The binder covers a helical surface of the flagellar protein FliT from Piscirickettsiaceae, where a patch of leucine, isoleucine and valine side chains adjoins a lysine and a pair of acidic residues. It is a nanobody, numbered sequentially along its chain. All structures and binding outcomes described here come from computation, and none has been measured.

Target sequence: MSNKAVKTYMSSIAKDQLILLSHSKNMLLLAQQHKFAELEVLQKQWQPLLEKMLNRYGEQLNIVRAVLLEDAQQMERVLLASQAELGQHFLQSVKANKSVRKYVEP

Starting design: QVQLQESGGGLVQPGGSLRLSCAASGDVSSFSFLGWYRQSPGKQRELVATILSNGSKLHVYSVKGRFTISRENAKNAWYLQMNSLKPEDTGVYYCHARRRGGADSWGQGTQVTVSS

Residues belong to the binder unless marked as the target's. At the start, Phe33, Leu47, Leu52 and Leu58 cover the hydrophobic patch, while Arg98 and Asp104 form salt bridges beside it. Each mutant is made from, and compared with, the best design so far, called the incumbent.

The first mutant changes leucine 52 to methionine and serine 56 to glycine, both in CDR2. Leu52 rests on target Ile63 and Val64, and Ser56 has no stable partner. With these substitutions in place, the binder is predicted to fall far short of the incumbent. No reliable bound arrangement emerges, so the two effects cannot be separated.

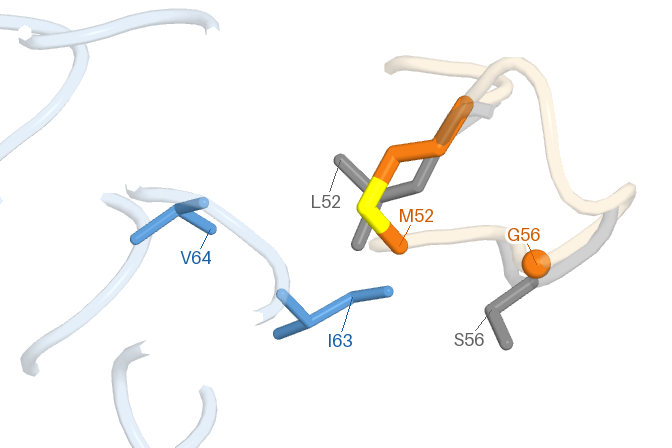
Leucine 52 to methionine and serine 56 to glycine, overlaid on the earlier pose, with old side chains gray, new ones orange, and target Ile63 and Val64 blue. Each close-up shows one of several predicted models, with close polar atoms joined by dashes; the text counts only contacts that most of the models share.

In CDR3, glycine 102 to aspartate alters a residue whose backbone hydrogen-bonds to target Gln74. For this mutant, the predicted strength of binding grows, and it becomes the incumbent. The same backbone bond persists, so the contacts do not explain the gain, although replacing glycine may stiffen the loop.

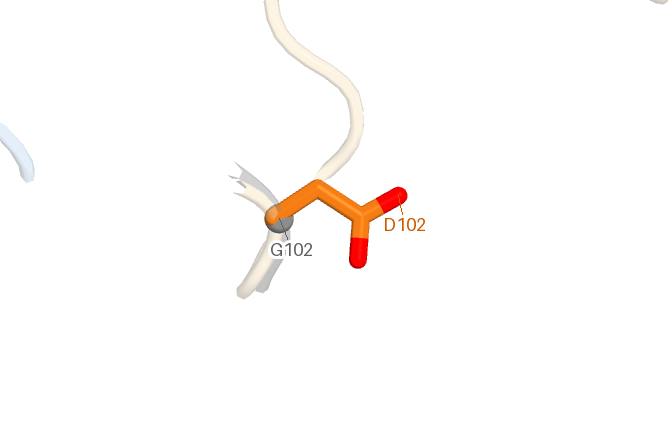
Glycine 102 to aspartate, with no target residue near enough to draw.

Leucine 52 to methionine is next paired with leucine 58 to glutamate. Leu52 contacts target Ile63 and Val64, and Leu58 lies against target Ala14 and Leu18. In brief, the prediction is much worse. Met52 keeps its partners, but Glu58 only grazes its own, and His96 loses a hydrogen bond to target Lys25. A carboxylate probably suits this nonpolar spot poorly in this pose, though its effect is not isolated.

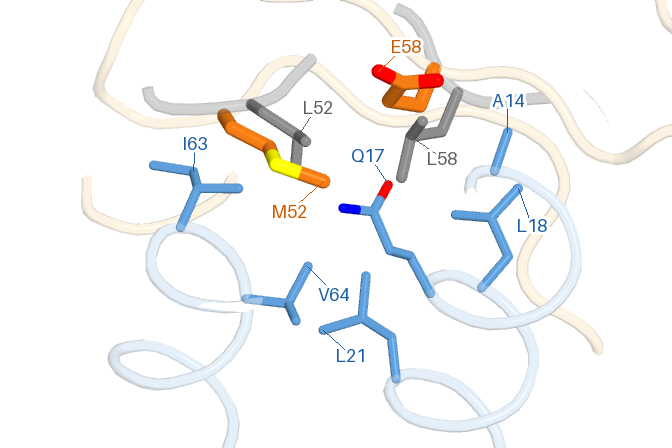
Leucine 52 to methionine and leucine 58 to glutamate, near target Ala14, Leu18, Ile63 and Val64.

Leucine 52 to valine and arginine 98 to serine shorten, respectively, the side chain on target Ile63 and Val64 and the one salt-bridged to target Glu70 and Asp71. The pair is a large loss for predicted binding. The binder can no longer be placed with confidence. Serine cannot replace the salt bridges and valine has less reach, so either may contribute.

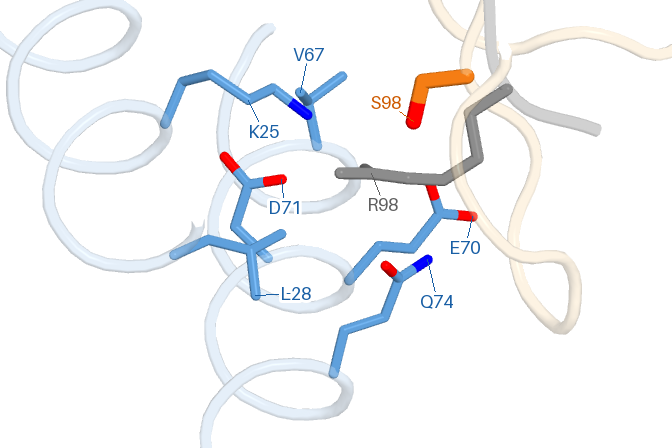
Arginine 98 to serine, overlaid on the earlier pose near target Lys25, Glu70 and Asp71.

Another CDR2 mutant combines asparagine 54 to isoleucine with leucine 58 to glutamate. Asn54 touches target Ile63, and Leu58 touches target Ala14 and Leu18. With both in place, the binder is predicted to outbind the incumbent, and both are carried forward.

The pose shifts, leaving Ile54 just brushing target Ile63 and Glu58 without a steady partner. His59 now meets target Ile63, while Tyr61 lies on target Ala14 and hydrogen-bonds to target Gln17. In exchange, Ser32, Phe33 and Leu52 lose contact with target Glu70, Leu21 and Ile63, respectively. The rearrangement may spare the glutamate a hydrophobic setting, but neither substitution can be credited alone.

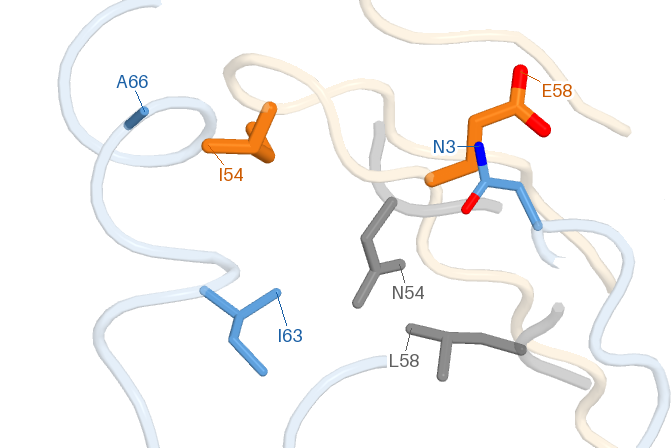
Asparagine 54 to isoleucine and leucine 58 to glutamate near target Asn3, Ile63 and Ala66, with the old binder overlaid on the new pose.

Serine 56 to arginine and arginine 100 to leucine affect peripheral residues: Ser56 has no lasting contact, and Arg100 in CDR3 only skims target Glu70. Modelled binding strength shrinks sharply. Arg56 finds no partner, Leu100 lies against target Glu70, and Gln44 leaves target Asn26. Removing a positive charge near the glutamate may be costly.

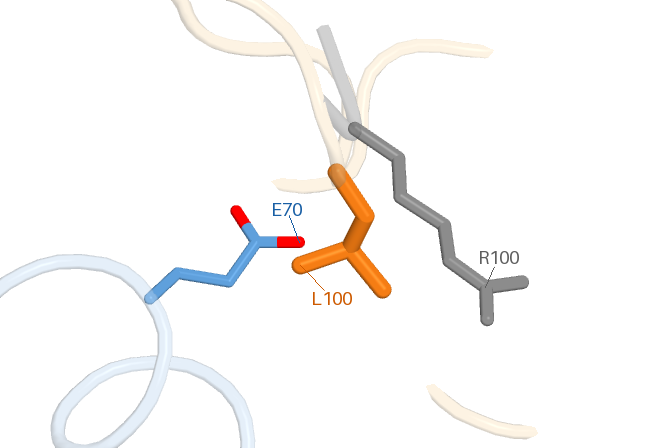
Arginine 100 to leucine, beside target Glu70.

Arginine 100 to leucine is then made alone, again replacing the light contact with target Glu70. The computed verdict is far worse. No dependable pose is found. This substitution is thus enough to do damage, which suggests that the arginine matters through longer-range attraction or loop shape.

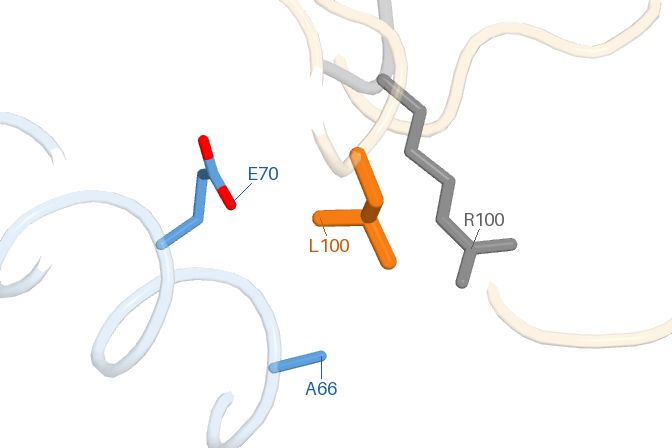
Arginine 100 to leucine, with target Ala66 and Glu70.

Isoleucine 54 to tyrosine comes with lysine 57 to methionine. Ile54 scarcely reaches target Ile63, and Lys57 has no regular partner. Together they are a gain for predicted binding, and this mutant becomes the incumbent.

Tyr54 lies against target Asn62 and Ile63, and Met57 against target Ala5. The unchanged Glu58 now contacts target Lys4 and forms backbone-to-backbone hydrogen bonds with target Ala5 and Lys7, as paired strands do. The ring offers a broader surface, and removing Lys57 may ease the approach to the target's N-terminal lysines, but their shares are unresolved.

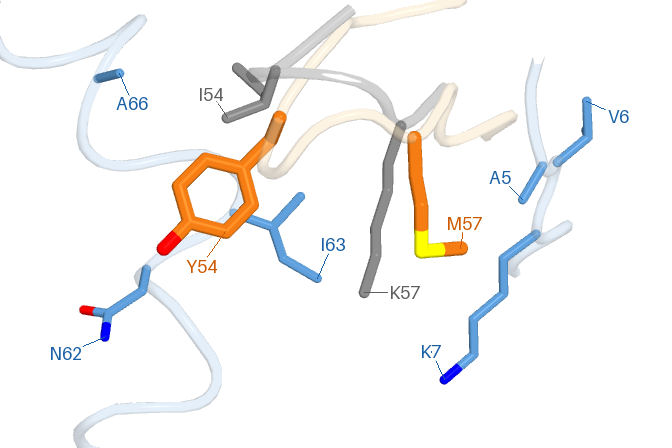
Isoleucine 54 to tyrosine and lysine 57 to methionine, near target Ala5, Lys7, Asn62 and Ile63.

Tyrosine 54 to phenylalanine and aspartate 102 to serine alter the ring on target Asn62 and Ile63 and the residue bonded to target Gln74. With these in place, the modelled binder appears to match the incumbent, which is retained. Phe54 moves to target Ala66 and Val67, Ser102 keeps the backbone bond, and Ser56 and Ser62 gain backbone bonds to target Ala5 and Tyr9. Neither the tyrosine hydroxyl nor the aspartate charge seems essential.

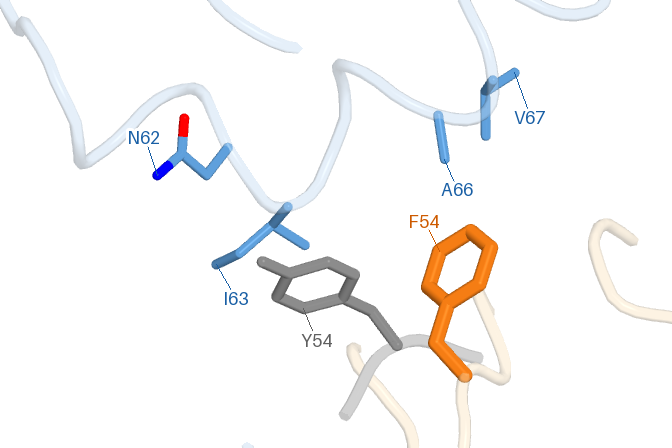
Tyrosine 54 to phenylalanine, with target Asn62, Ile63, Ala66 and Val67.

Glutamate 58 to methionine replaces the residue that touches target Lys4 and pairs with the backbone of target Ala5 and Lys7. Predicted binding weakens. Met58 nevertheless keeps these contacts and adds target Val6. Ser53, Val60 and Val63 also gain contacts, while Gln44 loses target Leu42. In this pose, a negative charge near the target's lysines may be worth more than extra packing.

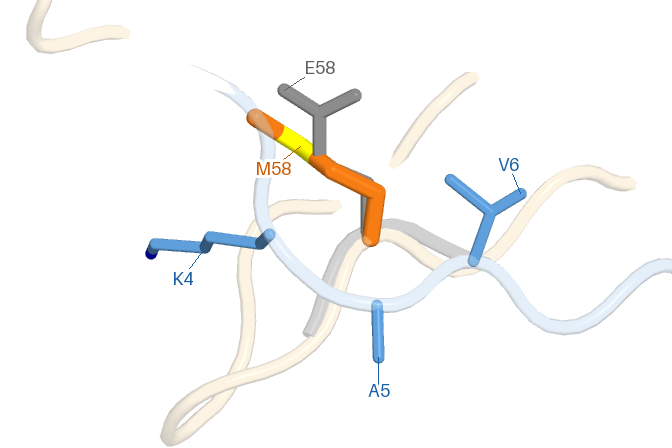
Glutamate 58 to methionine, with target Lys4, Ala5 and Val6.

Arginine 98 to leucine and aspartate 104 to glycine replace the CDR3 residues salt-bridged to target Glu70 and Asp71 and to target Lys25, respectively. In a word, the prediction is worse. Leu98 makes only glancing contact and Gly104 has no steady partner. New contacts, including a hydrogen bond from His96 to target Lys25, apparently fail to make up for the lost charge pairs.

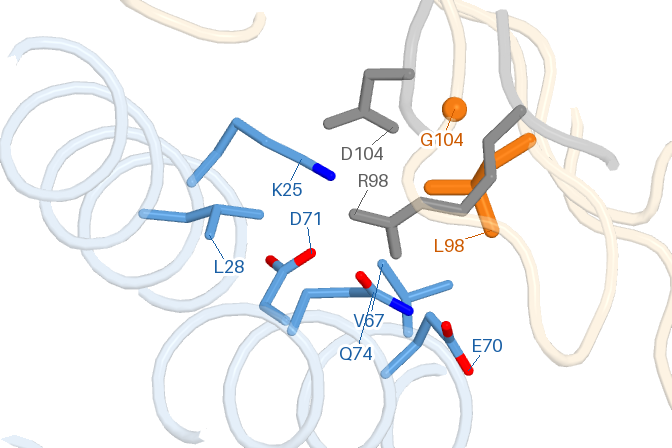
Arginine 98 to leucine and aspartate 104 to glycine, near target Lys25, Glu70 and Asp71.

Tyrosine 54 to leucine is combined with arginine 100 to tyrosine. Tyr54 sits on target Asn62 and Ile63, while Arg100 brushes target Ala66 and Glu70. The combination is a heavy loss for computed binding. The binder relocates, putting Leu54 on target Ser22 and His23 and Tyr100 on target Leu49. This fits the earlier sensitivity of Arg100, though losing the ring at 54 may also matter.

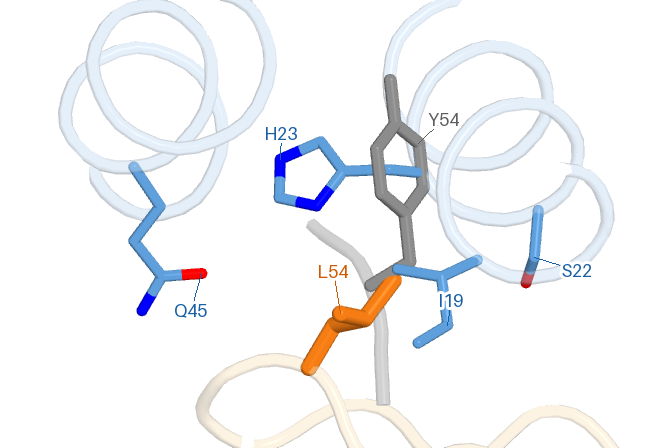
Tyrosine 54 to leucine near target Ile19, Ser22, His23 and Gln45, with the old binder overlaid on the new pose.

Serine 56 to glycine, now alone, removes a side chain with no consistent target contact. With glycine in place, the binder is expected to underperform the incumbent. Gly56 grazes target Lys4, and target Glu70 trades a hydrogen bond with Gly101 for one with Ser32. The contacts give no clear cause, but glycine may loosen CDR2.

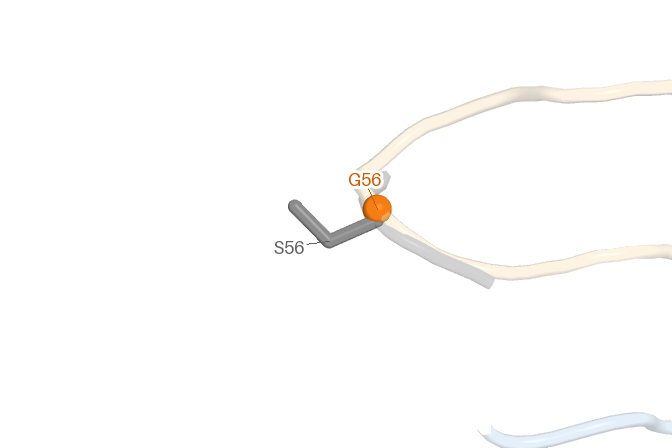
Serine 56 to glycine, with no target residue within drawing range.

Threonine 50 to isoleucine in CDR2 and histidine 96 to phenylalanine in CDR3 replace polar residues that lightly touch target Leu18 and Lys25, respectively. Predicted binding strength drops steeply. Ile50 settles against target Leu18, whereas Phe96 makes no lasting contact. Either side chain might disturb the shape of the binding face, and the added hydrophobic contact does not appear to compensate.

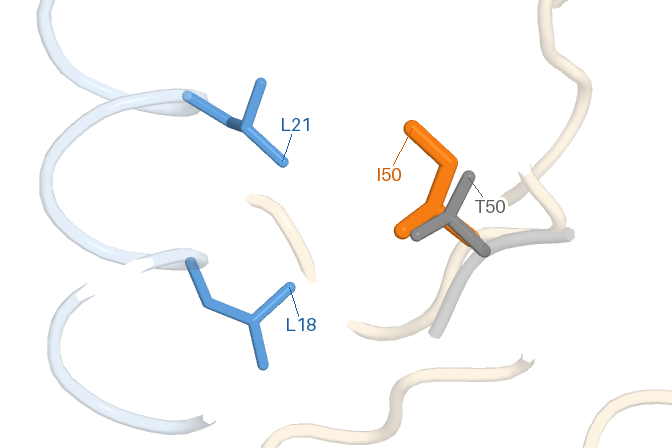
Threonine 50 to isoleucine, with target Leu18 and Leu21.

Phenylalanine 33 to tyrosine in CDR1 accompanies threonine 50 to asparagine. Phe33 rests on target Val67, and Thr50 is at the edge of target Leu18. Summed up, the modelled result is worse. Tyr33 keeps its partner, Asn50 skims target Leu18 and Leu21, and Leu52 gains target Val64. Both substitutions add polarity beside the hydrophobic patch, where shedding water may be costly.

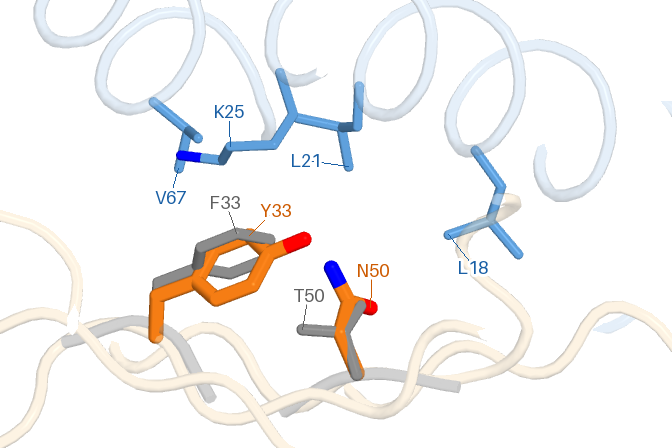
Phenylalanine 33 to tyrosine and threonine 50 to asparagine, near target Leu18, Leu21 and Val67.

Leucine 52 to methionine, by itself, changes a residue lying on target Ile63. The substitution is neutral for predicted binding, and the incumbent stays. Met52 reaches target Leu21, Val64 and Val67, apparently an even hydrophobic exchange. The earlier losses involving Met52 may therefore reflect its companion substitutions or the different pose of those designs.

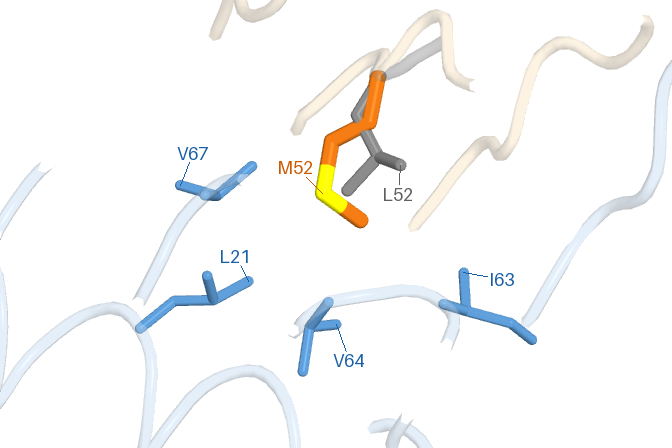
Leucine 52 to methionine, with target Leu21, Ile63, Val64 and Val67.

Tyrosine 54 to aspartate and methionine 57 to threonine replace the side chains on target Asn62 and Ile63 and on target Ala5. With these in place, the binder is predicted to trail the incumbent by a wide margin. The pose shifts: Asp54 still touches target Ile63, but Thr57 disengages and Glu58 loses its hold on target Lys4, Ala5 and Lys7. Losing that pairing probably outweighs new contacts from Phe33 and His96.

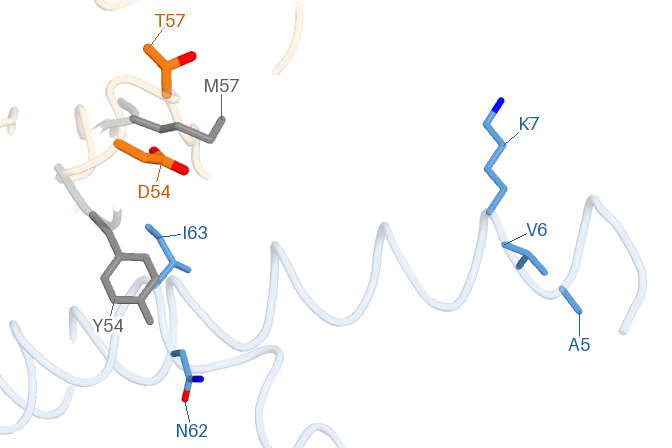
Tyrosine 54 to aspartate and methionine 57 to threonine, near target Ala5, Lys7, Asn62 and Ile63.

Arginine 99 to lysine changes a CDR3 residue in marginal contact with target Glu70. The computed strength of binding persists, and the incumbent is kept. Lys99 makes the same faint contact, suggesting that either basic side chain serves.

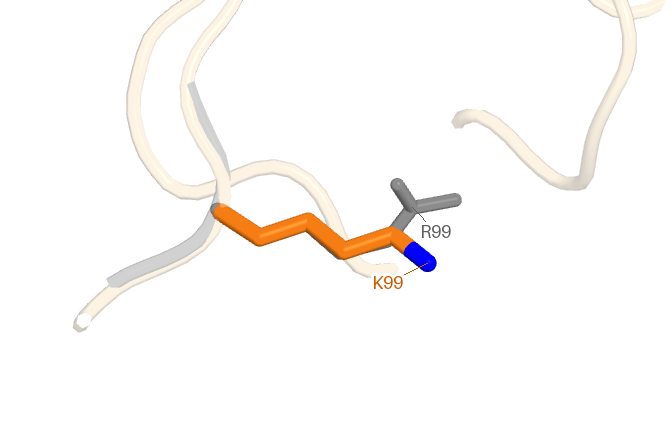
Arginine 99 to lysine, with no target residue close enough to show.

Threonine 50 to glutamate alters the small residue bordering target Leu18. Put briefly, the prediction is far worse. No credible complex is obtained. A longer, charged side chain is probably hard to accommodate beside target Leu18 and Leu21, and every mutant that enlarges this position fares poorly.

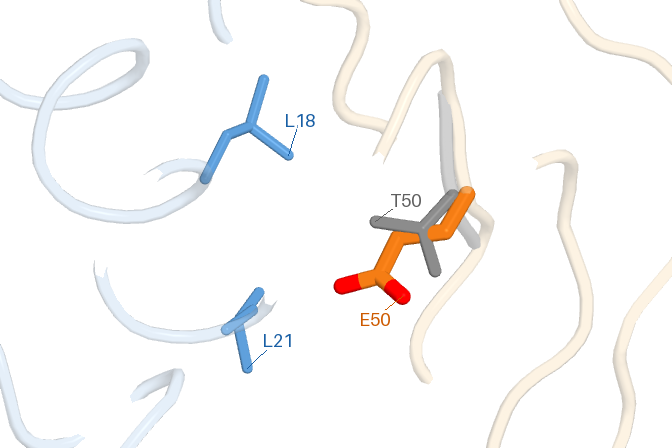
Threonine 50 to glutamate, overlaid on the earlier pose with target Leu18 and Leu21.

The best design overall carries asparagine 54 to tyrosine, lysine 57 to methionine, leucine 58 to glutamate and glycine 102 to aspartate. It is predicted to bind far better than the starting design, with a confidently modelled interface.

Final design: QVQLQESGGGLVQPGGSLRLSCAASGDVSSFSFLGWYRQSPGKQRELVATILSYGSMEHVYSVKGRFTISRENAKNAWYLQMNSLKPEDTGVYYCHARRRGDADSWGQGTQVTVSS

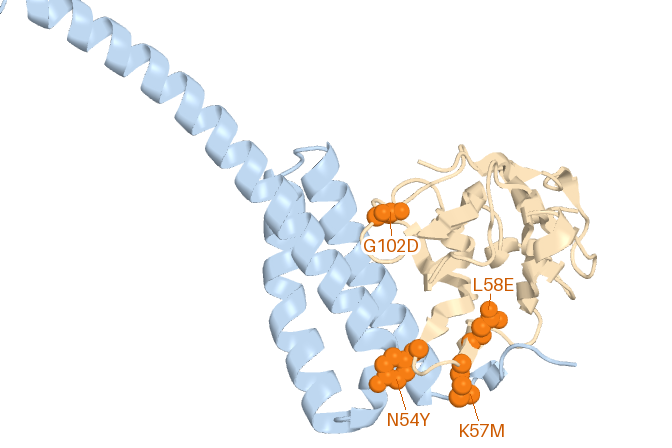
The whole final complex, with the target pale blue, the binder pale orange, and side chains that differ from the start as orange spheres.

The predictions favor a binder that covers the target's hydrophobic patch with nonpolar side chains: Phe33 on target Val67, Leu47 on target Leu18 and Leu21, leucine or methionine at 52, and an aromatic ring at 54. They also favor backbone pairing of Glu58 and Val60 with target Ala5, Lys7 and Tyr9, supported by Met57, His59 and Tyr61. Once that pairing forms, glutamate is preferred to methionine at 58. Across the charged region, they favor Arg98 against target Glu70 and Asp71, and Asp104 against target Lys25, which the framework's Tyr37 and Trp106 also contact.

The same predictions argue against removing those salt bridges together, placing larger or charged residues at 50, and putting small polar residues at both 54 and 57. They also disfavor glycine at 56 or 102 and an uncharged replacement for Arg100, even though the side chains at these loop positions have little direct contact with the target.